Q: The target is kinesin light chain from Sordariomyceta, possibly a single domain of it.

Target sequence: MKLGADYPSMLISMANLASTYRNQGRWKDAEELEVQVMETSKMKLGVDHPSTLTSMANLALTFSNQGRWKDAEELQVQVMETRKTKLGADHPDTLTSMANLASTYRNQGQCKDAKELQVQVMETSKTERERDVFNAQRARGAPASRGACGVQKTI

Starting minibinder: SFKEKFLEKAKEIGEKYDLDISEFEESDEDDLPDAVEEIVDTSSDDVAADLLLAMAEVFKEEDQ

All structures and binding effects here are computed predictions, with no experimental measurements behind them.

The first step is Asp34→Ser, in the binder's third helix. What happens?

A: The replacement is computed to be roughly neutral. Asp34 has no lasting contact with the target, and serine only grazes the target's Asp6. The starting sequence remains the working design.

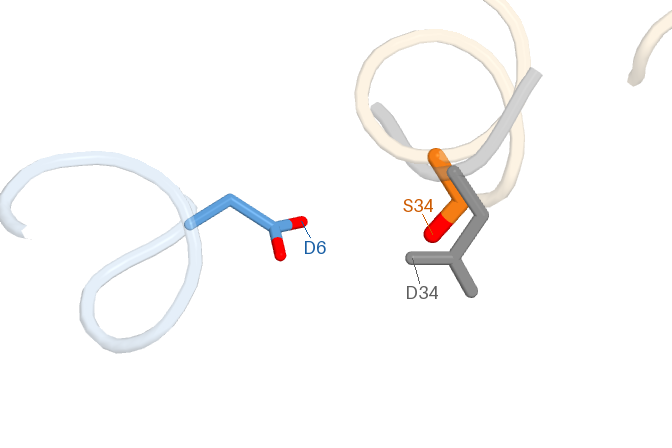
Asp34→Ser near target Asp6, with old side chains gray, new ones orange and target residues blue. Throughout, dashed lines are the polar contacts of just the one model drawn; the text follows the consensus of the predictions, so the two can differ.

Q: What about Glu37→Leu in the third helix, with Glu57→Gln in the fourth?

A: The pair is computed to be favorable and enters the working design. Glu37 only skims the target's Ser9 and Ser13, whereas leucine rests against Ser9 and Met10. Gln57 brushes the target's Gln36, where glutamate had no stable contact. Nonpolar packing on methionine plausibly helps, but neither replacement is tested alone.

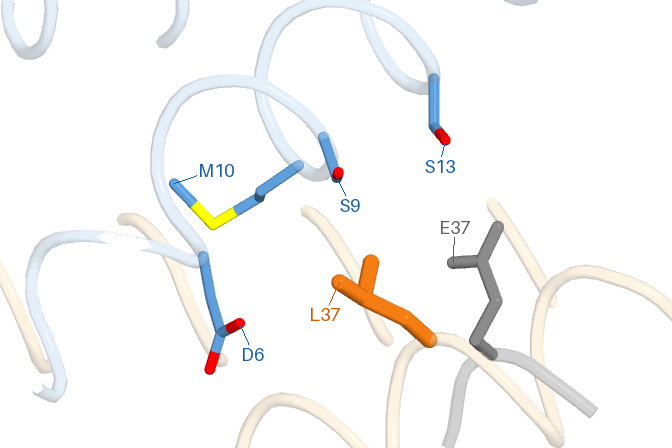
Glu37→Leu with target Asp6, Ser9, Met10 and Ser13.

Q: And Lys60→Arg with Asp63→Ala, late in the fourth helix?

A: This step is computed to be favorable, so both carry forward. It gives up the salt bridges from Lys60 to the target's Glu39 and from Asp63 to its Lys44. Arginine instead hydrogen-bonds to the target's Gln36 and lies along Glu39, Thr40 and Met43, while alanine keeps the contact with Met43. Arginine's broader reach may outweigh the lost charge pairs, though alanine could also contribute.

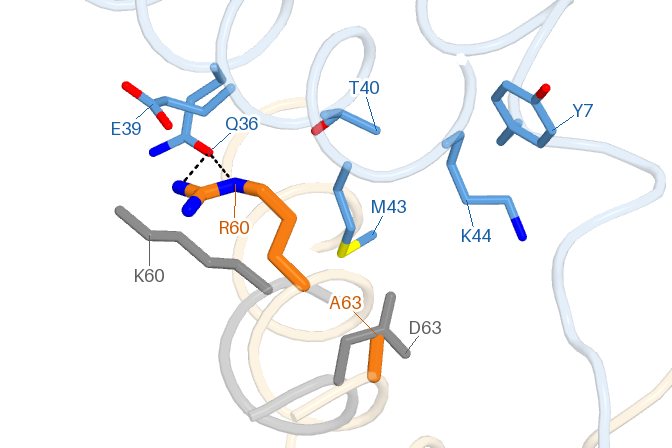
Lys60→Arg and Asp63→Ala with target Gln36, Glu39, Thr40, Met43 and Lys44.

Q: How does Phe2→Met fare in the first helix?

A: It is computed to be strongly unfavorable and is dropped. Methionine keeps phenylalanine's contact with the target's Leu3 and also reaches Met1. Elsewhere, binder Leu37 loses target Met10 and binder Arg60 loses target Thr40, so the ring may help seat the whole binder.

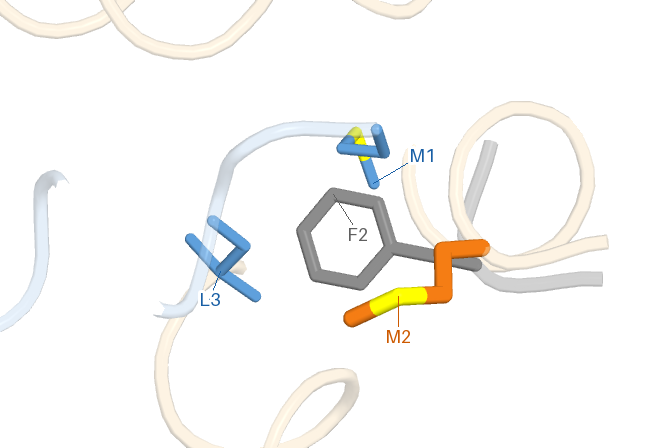
Phe2→Met with target Met1 and Leu3.

Q: What comes of Arg60→Lys with Ala63→Val?

A: The combination is computed to be unfavorable, and the working design stays as it is. Lysine restores the salt bridge to the target's Glu39 but loses Gln36 and Thr40. Valine gives up alanine's contact with target Met43 and only grazes Lys44. Regaining that charge pair apparently does not cover the losses.

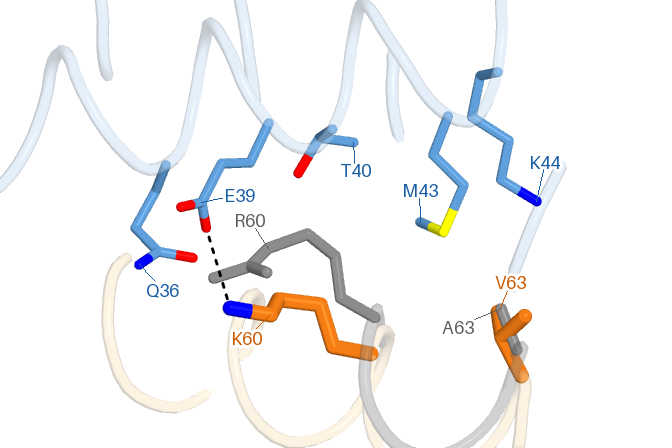
Arg60→Lys and Ala63→Val with target Gln36, Glu39, Thr40, Met43 and Lys44.

Q: What does Phe2→Leu do?

A: This replacement is computed to be highly unfavorable and is discarded. Leucine has no lasting hold on the target's Leu3, and binder Arg60 loses its hydrogen bond to target Gln36. Both methionine and leucine are hydrophobic, which suggests that phenylalanine's size or flat shape matters here.

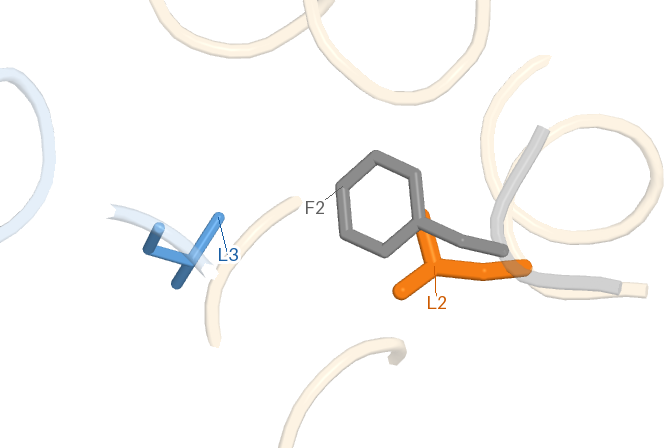
Phe2→Leu with target Leu3.

Q: And Phe59→Tyr, in the fourth helix?

A: Tyrosine is computed to be very unfavorable, so phenylalanine stays. Phe59 nestles among the target's Leu3, Tyr7, Thr40, Met43 and Lys44. Tyrosine gains a hydrogen bond to Lys44 but loses Leu3, Tyr7 and Thr40. Accommodating the hydroxyl probably shifts the ring out of its largely nonpolar seat.

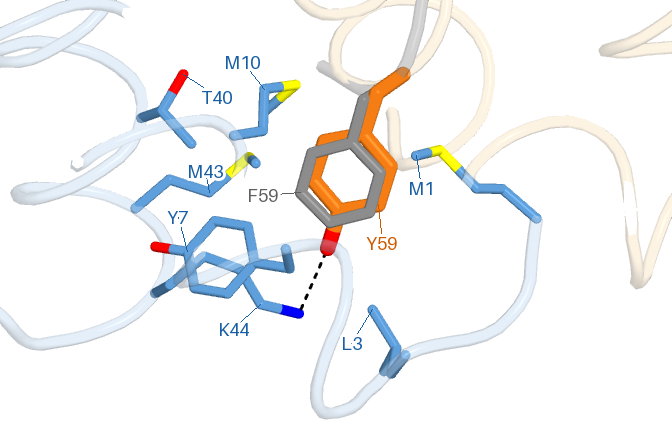
Phe59→Tyr with target Leu3, Tyr7, Thr40, Met43 and Lys44.

Q: What about Asp45→Val, early in the same helix?

A: It is computed to be strongly unfavorable and is not kept. Both residues lie against the target's Leu17 and Tyr21, but the backbone hydrogen bond to Tyr21 disappears with valine. Aspartate often suits the start of a helix, and branched valine may disturb that local geometry.

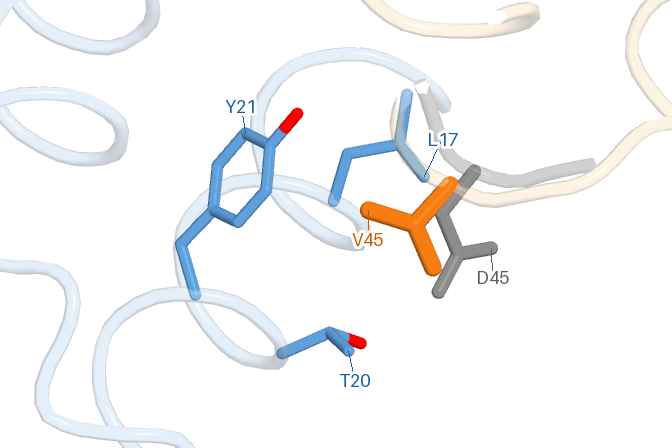
Asp45→Val with target Leu17, Thr20 and Tyr21.

Q: The next step pairs Leu52→Met, midway along that helix, with Arg60→Lys. What is the result?

A: Together they are computed to be highly unfavorable, and neither carries forward. Methionine meets the same target residues as leucine: Met10, Ser13 and Met14. Lysine again trades the target's Gln36 and Thr40 for a salt bridge to Glu39, and binder Phe59 loses target Thr40 and Met43. The contact changes point toward lysine, but methionine's share is unknown.

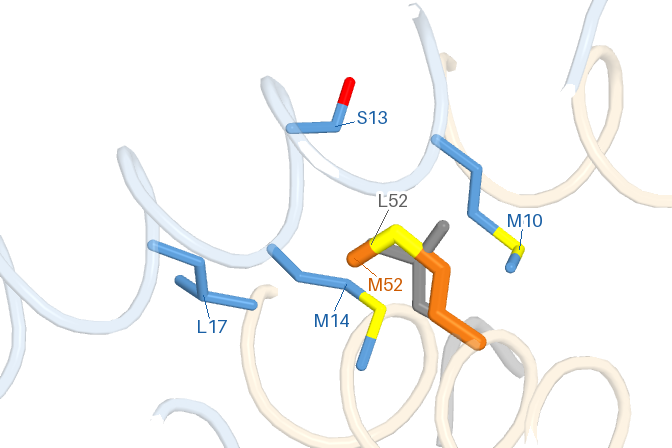
Leu52→Met with target Met10, Ser13, Met14 and Leu17.

Q: How about Leu53→Ile, one position along?

A: Isoleucine is computed to be favorable and joins the working design. It touches the target's Glu32, Leu33 and Gln36 just as leucine does, so its own contacts do not explain the gain. Binder Arg60 acquires a hydrogen bond to target Thr40, perhaps because the different branching subtly reseats the helix.

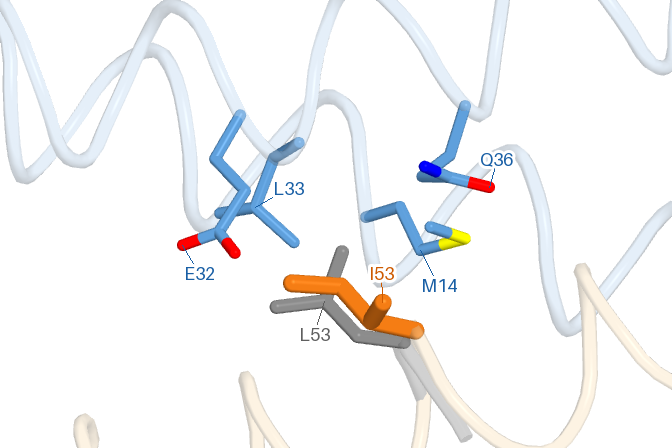
Leu53→Ile with target Met14, Glu32, Leu33 and Gln36.

Q: What happens with Leu52→Phe and Ala56→Gly?

A: That pair is computed to be very unfavorable and is set aside. Phenylalanine keeps leucine's contacts and adds the target's Leu17. Glycine loses alanine's packing against target Met10 and Met14, merely skimming Tyr7 and Gln36. Glycine may leave a gap and loosen the helix, or the ring may be too bulky.

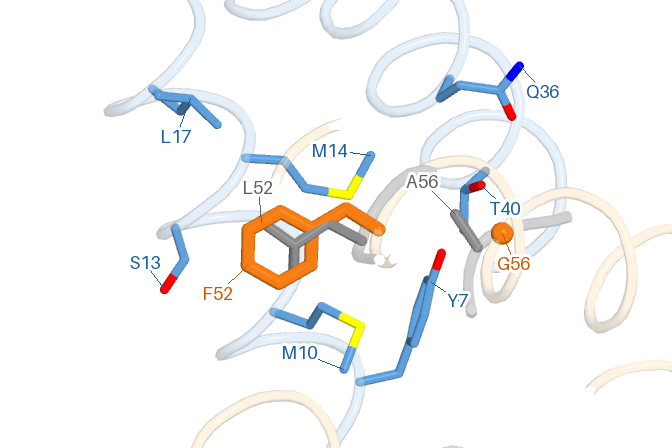
Leu52→Phe and Ala56→Gly with target Tyr7, Met10, Ser13, Met14, Leu17 and Gln36.

Q: And Arg60→Glu?

A: The charge reversal is computed to be strongly unfavorable, so arginine stays. Glutamate still hydrogen-bonds to the target's Gln36 and Thr40, but loses arginine's bond to the Gln36 backbone and its packing along Glu39, Thr40 and Met43. It also places a negative charge beside Glu39. Repulsion and lost packing probably both contribute.

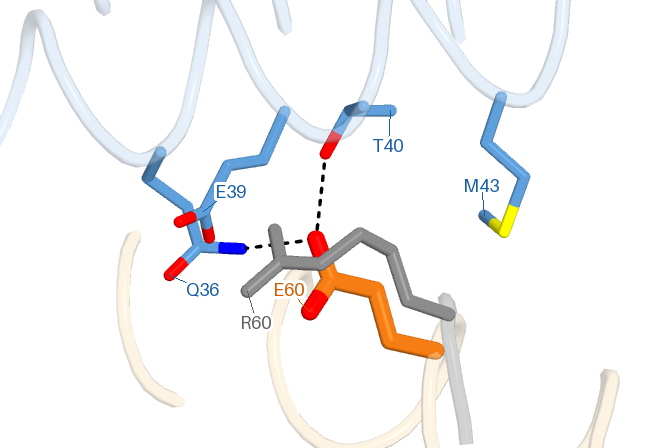
Arg60→Glu with target Gln36, Glu39, Thr40 and Met43.

Q: What about Leu52→Ser with Ala56→Val?

A: These replacements are computed to be highly unfavorable together, leaving the working design unchanged. Serine keeps the target's Met10 and Met14 but loses Ser13, while valine keeps Met14 and loses Met10. A small polar residue may cover the methionines poorly, and valine may crowd alanine's space, though their effects cannot be separated.

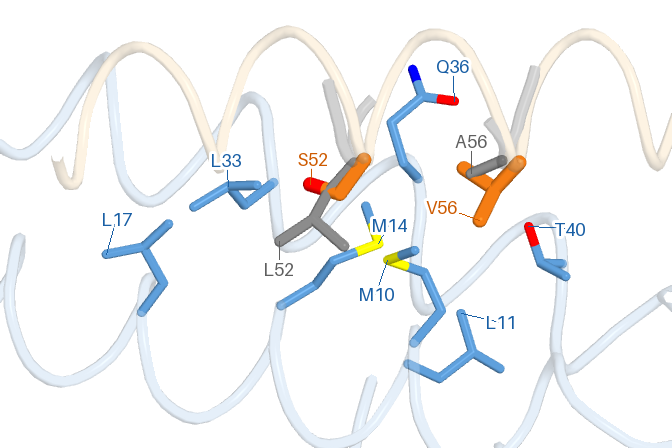
Leu52→Ser and Ala56→Val with target Met10, Met14 and Leu17.

Q: How do Asp34→Glu and Ile53→Ser fare?

A: The step is computed to be very unfavorable and is dropped. In the working design, Asp34 now sits near the target's like-charged Asp6, which glutamate only brushes. Serine replaces isoleucine's packing against target Glu32, Leu33 and Gln36 with faint contacts. That loss seems the likelier cause, and a new salt bridge from binder Asp31 to target Lys2 does not offset it.

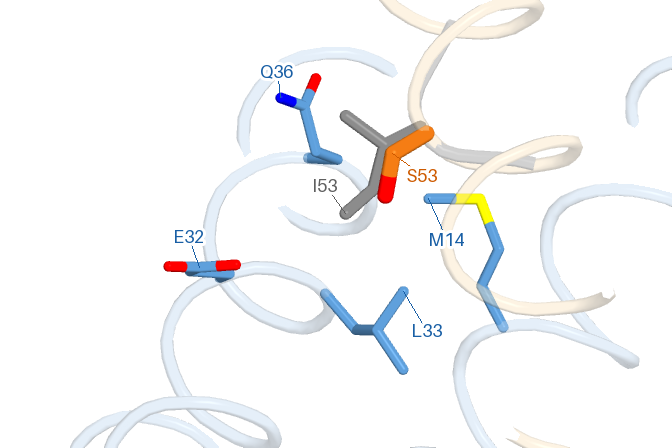
Ile53→Ser with target Met14, Glu32, Leu33 and Gln36.

Q: What does Asp30→Glu do in the third helix?

A: It is computed to be about neutral and is not adopted. Both acids only graze the target's Lys2, so the extra length seems to matter little.

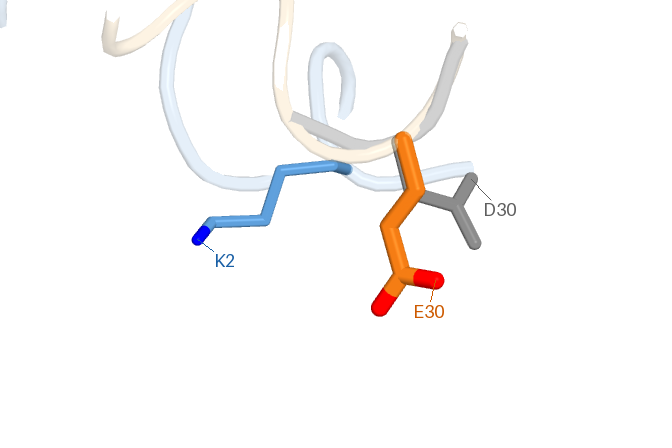
Asp30→Glu near target Lys2.

Q: And Gln57→His with Arg60→Tyr?

A: The two are computed to be strongly unfavorable together, and neither is kept. Histidine turns a glancing contact with the target's Gln36 into a hydrogen bond. Tyrosine, however, loses arginine's hydrogen bonds and retains only target Met43, while binder Phe59 slips from target Thr40, Met43 and Lys44. Losing arginine is the more plausible cause, although histidine is not tested alone.

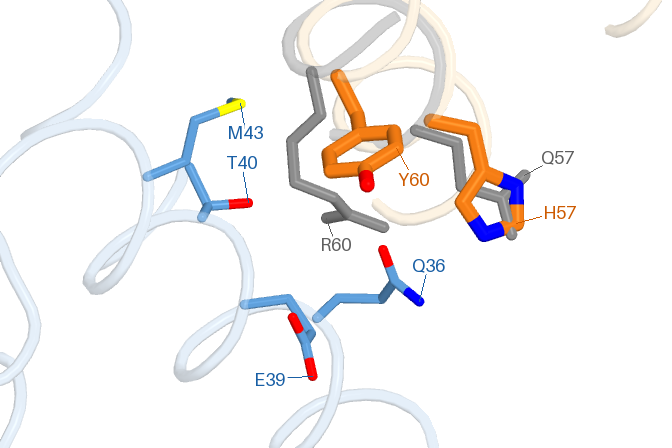
Gln57→His and Arg60→Tyr with target Gln36, Glu39, Thr40 and Met43.

Q: Which design is best overall?

A: The one carrying Glu37→Leu, Leu53→Ile, Glu57→Gln, Lys60→Arg and Asp63→Ala. It is computed to be far more favorable than the start, with a confidently predicted interface.

Final sequence: SFKEKFLEKAKEIGEKYDLDISEFEESDEDDLPDAVLEIVDTSSDDVAADLLIAMAQVFREEAQ

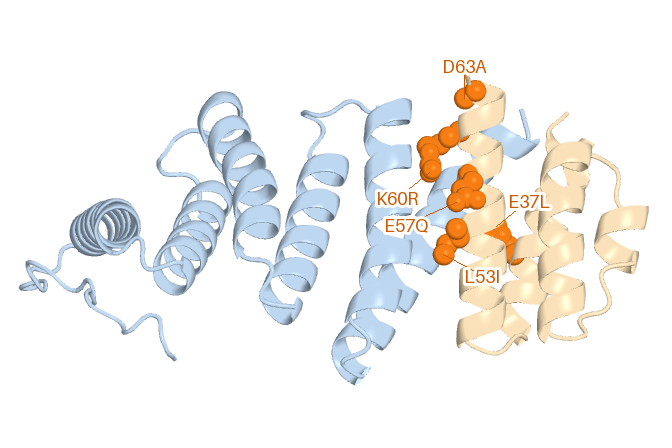
The final complex, with the target pale blue, the binder pale orange and side chains that differ from the start as orange spheres.

Q: What does this target want from a binder?

A: The predictions favor nonpolar packing, mostly from the binder's fourth helix, with polar anchors toward its ends. Binder Leu37, Leu52, Met55 and small Ala56 cover the target's Met10, with Leu52 and Ala56 also meeting Met14. Position 53 prefers isoleucine to leucine against target Leu33. Phenylalanine is favored at binder positions 2 and 59, both touching target Leu3.

At one end, binder Asp45 and Asp46 hydrogen-bond to target Tyr21, and Asp46 pairs with target Arg26. At the other, position 60 favors arginine, which combines hydrogen bonds to target Gln36 and Thr40 with packing along Glu39 and Met43. The replacements tried alone at binder positions 30 and 34 make little difference.

The predictions argue against methionine or leucine at binder position 2, valine at 45, tyrosine at 59 and glutamate at 60. Serine at 53, lysine or tyrosine at 60, and changes at 52 and 56 also look risky, though they appear only in paired steps. Here, a new hydrogen bond or salt bridge is generally predicted to be a poor trade for existing packing.